# Designing a minibinder against an Emalynvirus polynucleotide kinase

How does a small protein grip a surface where oily and charged groups lie side by side? That is the problem at this mostly helical site on polynucleotide kinase from an unclassified Emalynvirus, where tyrosines and isoleucines mingle with arginines and carboxylates. All the structures and binding outcomes here are computed, and none is measured.

The target: MSIIIEGPDGAGKTSLINQLHRDIPSLRLHQRFVEPQTGRKDPKTLFNHVYSDDLLGNRRVIYDRHPCISEYIYSHVLDRPIADRFISLGAYEMQRRLYSSTHVVFCLPPFDVVQSCVGAEDQMAGVEGNIDRLYRAYEIRAVQYMGPSHIYDWTENNAYQHLLSSLKGYVAHVA

The starting binder: MTVYEMFEKLYEKLKKEGKEYSAEELKEIAKKVAEKNKEFYESQGFTKEQFFEYLIMMLLLKFLA

Predicted structure:
């Protein structure tokens, strides 16, 4: 089983990914990909990596976002076309496997924390003006997500240590 | 017809009616659609639960986010 780190911009995903990689050194970081034309993560490459890892039995990977979560959210909120591969048979097959092959961590500290962090850095066009809608979409998805998941708020007391303990047990059961 | 295309038809029908929907109303719609479309979602390789989850995800996103 692999770990997917999801959440809006400014939610502390990068810090969490780095902490988990340090504290569970058997986890392999997925290399970050962006589309050359837009600077956005390349959902085709991420899709292919998750699919290939599942077929090859590769486990213990940390992914920064998943296209079956992020692509729907960002395409809707930022009013951008959804890529054809996400209406393919392969995308539906990946969605069906998500619950059996991954554990998702939804990074959702309080909205005012996220809004403050996004406003402090340059962001891709449209994110700053839509951060409330992005956050709302992730809240909705996290509450309705029916697979193995955690909602992670780094501002809560002992939140990281509780998450780390749960994920260590989860990674140890990889079959 | 794909699950995405079927969803798009559902979305356009609901949007045309012009009503605001609560999360609970959208979940009930997804439940009814899943209950009535067994042959369709099975032809696409989905279980009822997977199809229901897909519909909820998309409806909540399109109407509430």
């Amino acid at each position: 089983m692999s770990i997917i780190i999801e959440g809006p911009d400014g939610a502390g995903k990068t810090s969490l990914i780095n902490q988990l990689h340090r504290d569970i050194p058997s986890l392999r970081l997925h290399q970050r990909f962006v589309e050359p034309q837009t600077g956005r993560k390349d959902p085709k490459t991420l899709f292919n990596h998750v699919y290939s890892d599942d077929l090859l039995g590769n486990r213990r990977v940390i992914y920064d976002r998943h296209p079956c979560i992020s692509e729907y959210i960002y395409s809707h909120v930022l009013d951008r076309p959804i890529a054809d591969r996400f209406i393919s048979l392969g995308a539906y097959e990946m969605q069906r496997r998500l619950y059996s092959s991954t554990h998702v961590v939804f990074c959702l500290p309080p909205f005012d924390v996220v809004q403050s962090c996004v406003g402090a850095e340059d962001q891709m066009a449209g994110v700053e003006g839509n951060i409330d809608r992005l956050y709302r979409a992730y809240e909705i998805r996290a509450v309705q997500y029916m697979g193995p998941s955690h909602i992670y708020d780094w501002t809560e007391n002992n939140a990281y240590q509780h998450l780390l303990s749960s994920l260590k047990g989860y990674v140890a059961h990889v079959a | 017809m794909t699950v995405y295309e079927m969803f798009e038809k559902l979305y356009e029908k609901l949007k045309k009616e012009g009503k605001e929907y609560s999360a609970e109303e959208l979940k009930e719609i997804a439940k009814k659609v899943a209950e009535k479309n067994k042959e369709f979602y099975e032809s696409q390789g989905f279980t009822k639960e997977q199809f229901f989850e897909y519909l909820i995800m998309m409806l909540l996103l399109k109407f509430l986010a």

The binder has 65 residues, so any higher number belongs to the target. Each variant is made from the best design so far, the parent sequence, and its mutations carry forward only if it does better.

1. G45V, Q50N and M58N versus the parent sequence: the predicted advantage goes to the parent. There, the backbone of loop residue G45 hydrogen-bonds to target R96, while Q50 and M58 in helix 3 rest against R96 and Y72 respectively. The variant cannot be placed reliably, and we cannot blame any one mutation.

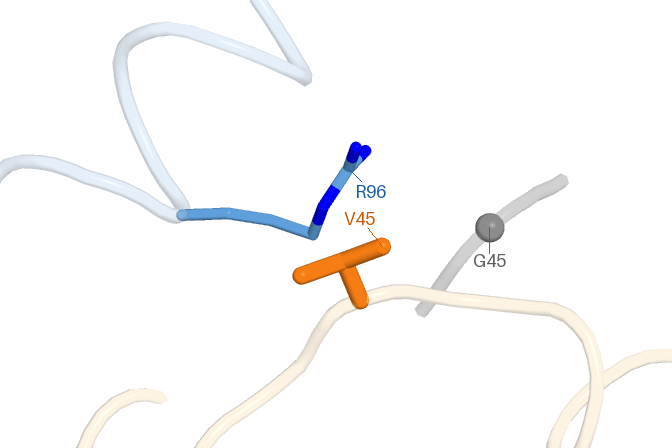
G45V overlaid on the parent's pose near R96, with the old residue gray, the new orange and the target blue. These views use one predicted model apiece and draw its polar contacts as dashes; the text counts only contacts that most of the models share.

2. Once A65S is made, the modelled interaction is undermined. The terminal alanine touches target A137 and hydrogen-bonds through its backbone to R133. Serine leaves the binding geometry uncertain, perhaps because its hydroxyl suits a nonpolar contact poorly.

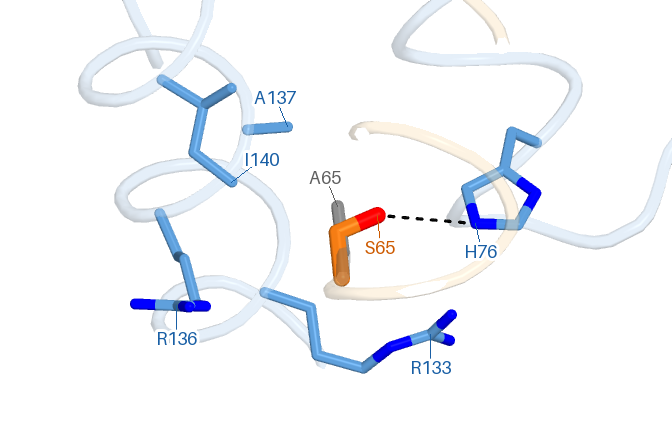
A65S among target H76, R133, R136, A137 and I140.

3. If E53R were made, binding would be expected to suffer. This helix 3 glutamate forms a salt bridge with target R141, hydrogen-bonds to Y99 and touches M146. No dependable complex emerges with arginine, which plausibly turns attraction into repulsion.

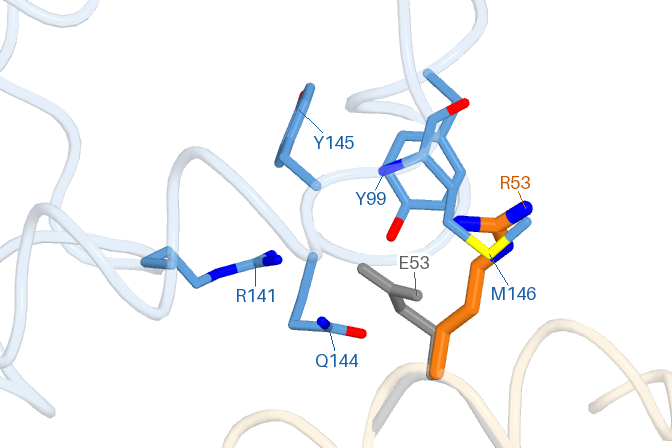
E53R overlaid on the parent's pose, beside target Y99, R141 and M146.

4. The sequence containing E35D, F46M and Q50M is predicted to bind about as tightly as the parent, which stays. Position 35, in helix 2, has no lasting contact with the target. M46 preserves the loop's contact with target Y92, and M50 reaches Y92 as well as R96. Elsewhere, Y54 gains Y72, while T2 leaves Y92 and K62 leaves H76, so gains and losses may cancel.

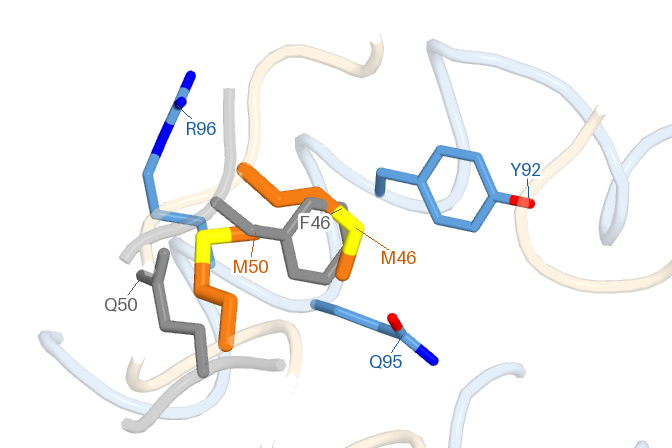
Q50M and F46M with target Y92, Q95 and R96.

5. Set Y4R, I56V and A65S against the parent sequence, and predicted binding favors the parent. Y4, in helix 1, lies against target I82 and I87, and I56, in helix 3, against Q144. The variant's placement is unresolved. A65S already hurts alone, so we learn little about its companions.

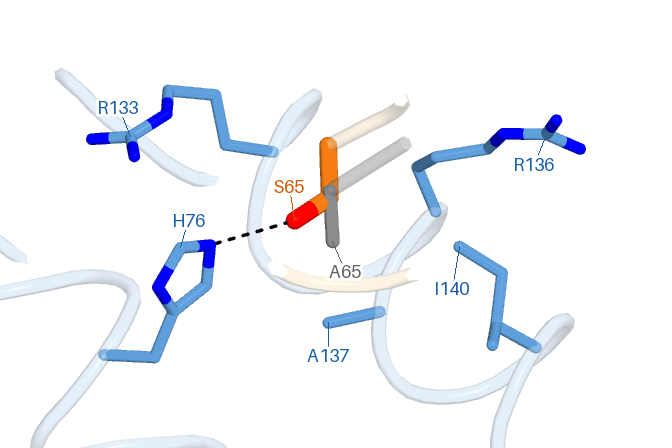
A65S with target R133, A137 and their neighbors.

6. With L61E, the computed interaction weakens. This helix 3 leucine nestles among target Y72, I73 and H76. The variant has no trustworthy pose, but burying a carboxylate there would probably cost it water with little in return.

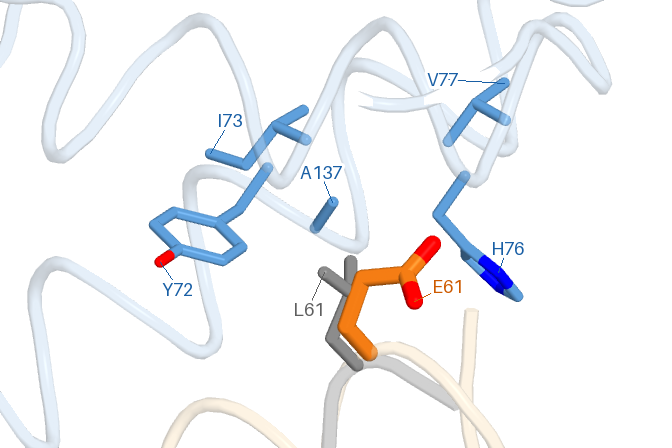
L61E overlaid on the parent's pose, among target Y72, I73 and H76.

7. Were we to make K27E, Y54Q and A65Q, we would expect binding to be compromised. K27, in helix 2, has no steady target partner, whereas Y54, in helix 3, meets Y92 and Q95, and A65 meets A137. Polar amides may serve those spots poorly, but the complex is uncertain and the effects are inseparable.

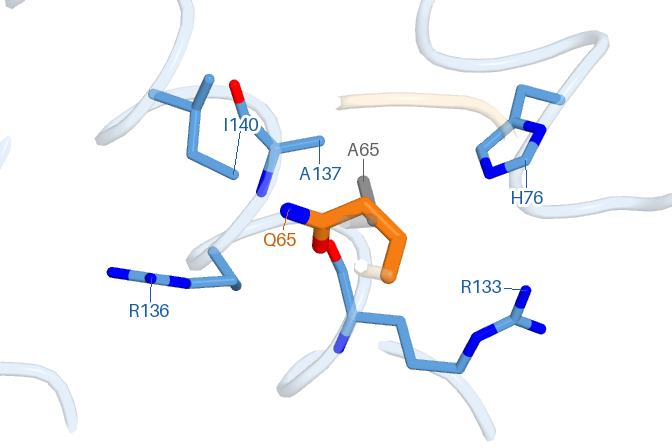
A65Q beside target H76, R133 and A137.

8. The sequence containing L60Y binds more tightly in the prediction and becomes the parent. Like leucine, this helix 3 tyrosine lies on target I140 and Q144, and its broad ring may cover them better. Elsewhere, Y54 gains a hydrogen bond to Y72, while T2 loses Y92 and A65 loses its backbone bond to R133.

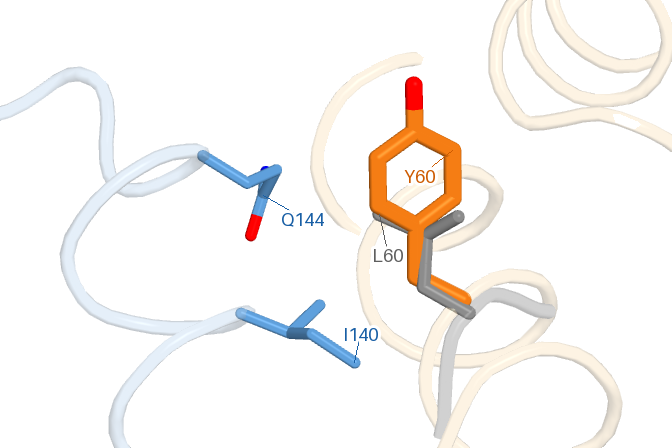
L60Y against target I140 and Q144.

9. Y4R versus the parent sequence: a large predicted advantage to the parent. Y4 covers I82 and I87 on a target loop, and its backbone hydrogen-bonds to Y92. The variant finds no convincing placement, suggesting that this sequence depends on the ring's packing.

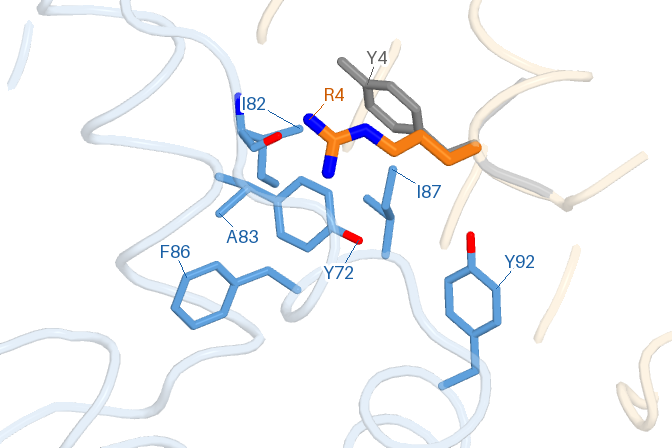
Y4R overlaid on the parent's pose, near target I82, I87 and Y92.

10. Once A65V is made, the modelled interaction is greatly strengthened, and we carry it forward with L60Y. Alanine touches only target A137. Valine also reaches H76, R133 and R136, and restores the backbone hydrogen bond to R133. Its branched, nonpolar side chain seems to fill space that alanine leaves empty.

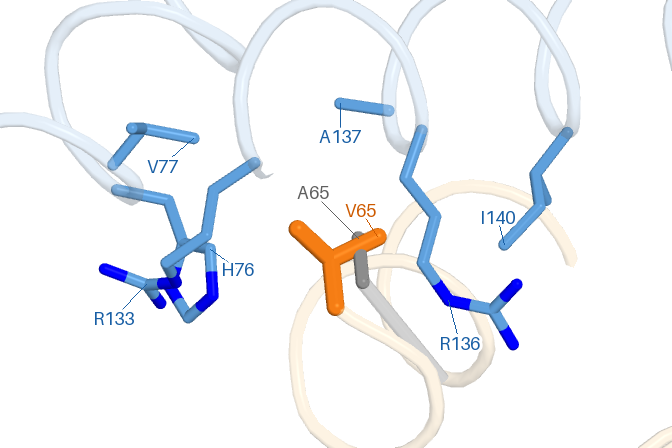
A65V among target H76, R133, R136 and A137.

11. If Y4R were made in this new parent, predicted binding would fall sharply. Arginine keeps target I87 but gives up I82 and the backbone bond to Y92. Hydrogen bonds from E53 to Q144 and from Y54 to Y72 also vanish, so the disturbance appears to reach helix 3.

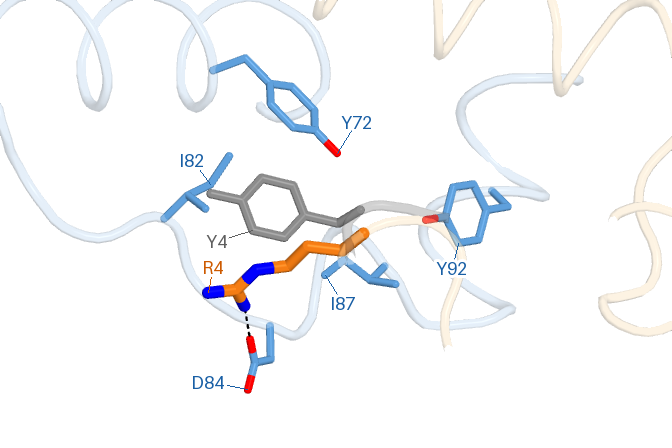
Y4R with target I82, D84, I87 and Y92.

12. The sequence containing Y54A is computed to bind far more loosely. Tyrosine hydrogen-bonds to target Y72 and leans on Y72 and Q95, whereas alanine touches Y92. Although F46 gains L89, M58 loses Y72, and both V3's packing and Y4's backbone bond to Y92 disappear. Removing the ring may leave a gap that these neighbors cannot close.

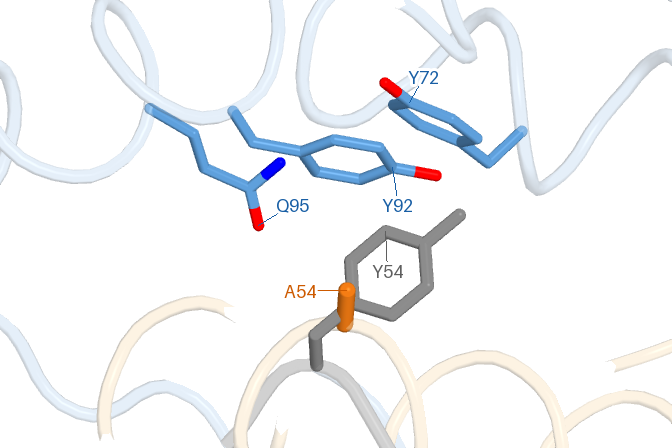
Y54A with target Y72, Y92 and Q95.

13. V65Y against the parent sequence: predicted binding strongly favors the parent. Valine fits among target H76, R133, R136 and A137. Tyrosine yields no reliable complex, and its ring is probably too large for that space.

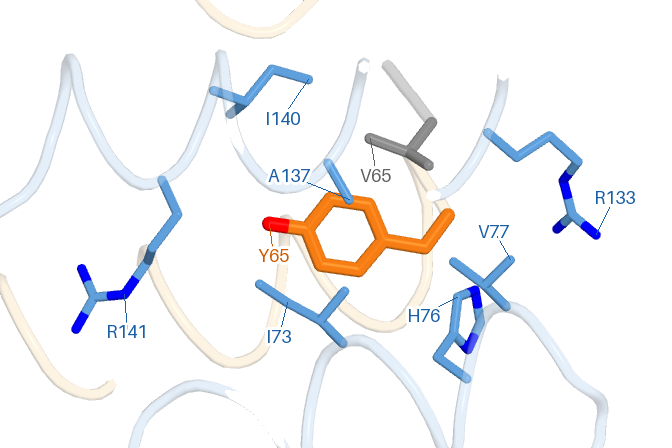
V65Y among target H76, R133, A137 and I140.

14. After Y4F, the computed interaction is weaker. Phenylalanine retains target I82, I87 and the backbone bond to Y92, so its own contacts do not explain the result. The loss of Y54's hydrogen bond to Y72 may contribute.

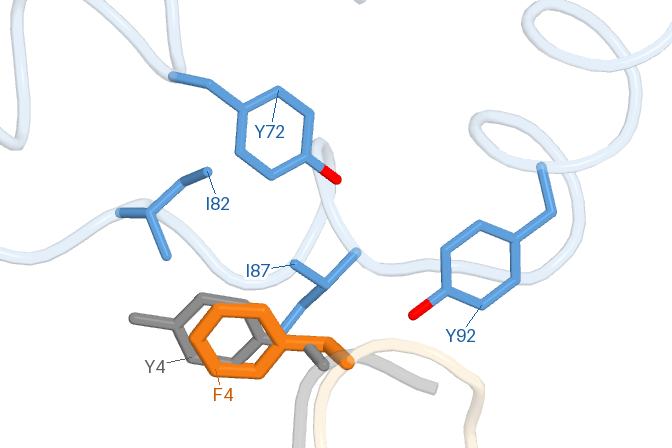
Y4F with target Y72, I82, I87 and Y92.

15. If we make Y4R, Q50L and Y54A together, binding is expected to improve, and this variant becomes the parent. R4 keeps target I87, forms a salt bridge with D84 and hydrogen-bonds to the backbone of I82. Position 50 shifts from R96 to Y92, and position 54 leaves Y72 and Q95 to join it. Meanwhile, V3 moves from Y92 to I87, F46 gains L89, and E53 trades Y99 and R141 for a salt bridge with R96. Remember that Y4R and Y54A each fare far worse alone in the same parent. The mutations therefore depend on their company, perhaps because the binder settles differently, but no variant isolates the part played by Q50L.

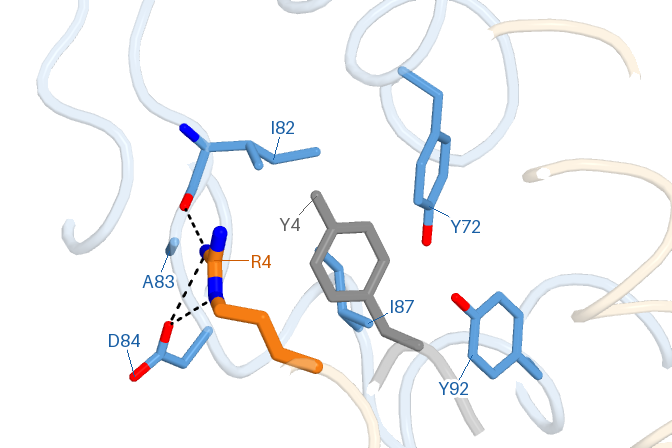
Y4R beside target I82, A83, D84 and I87.

16. The sequence containing G45T, E53Q and L61E is predicted to bind much more loosely. In the parent, G45 just grazes target L89, E53 pairs with R96, and L61 sits among Y72, I73 and H76. The variant's position is uncertain. Removing a salt bridge and burying a charge could both hurt, though we cannot apportion the loss.

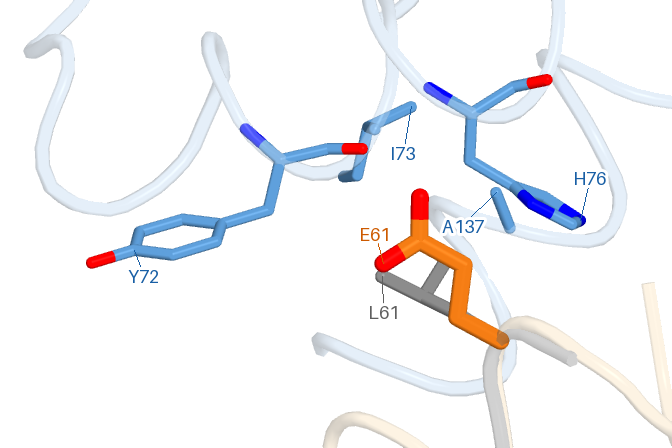
L61E overlaid on the parent's pose, near target Y72, I73, H76 and A137.

The best design is variant 15, which carries Y4R, Q50L, Y54A, L60Y and A65V. Its interface is confidently modelled, and its predicted binding is far better than the start's.

Its sequence: MTVREMFEKLYEKLKKEGKEYSAEELKEIAKKVAEKNKEFYESQGFTKELFFEALIMMLYLKFLV

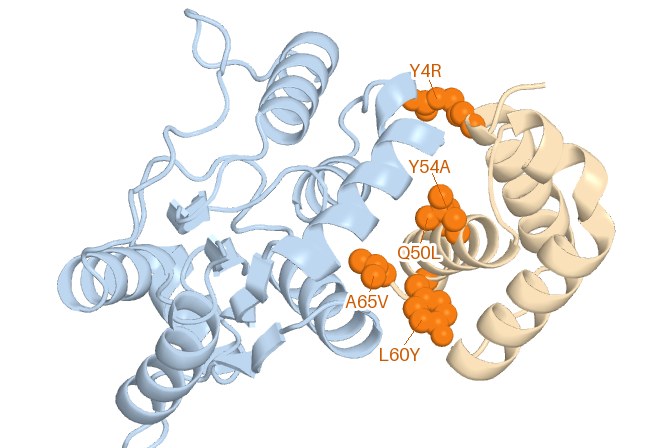
The final complex, with the target pale blue, the binder pale orange and the changed side chains as orange spheres.

So what does this target want? The predictions favor leucine at binder position 61 against target Y72, I73 and H76, tyrosine at 60 over I140 and Q144, and a compact, nonpolar valine at 65 beside A137. Around target Y92, they favor a nonpolar cluster of F46, L50, A54 and M57. Complementary charges complete the interface, with binder E53 facing R96 and R4 facing D84.

They disfavor a negative charge at 61, a positive charge at 53, and serine or tyrosine at 65. At positions 4 and 54, they prefer tyrosine to every single replacement tried, and favor arginine and alanine only in the combination that includes leucine at 50.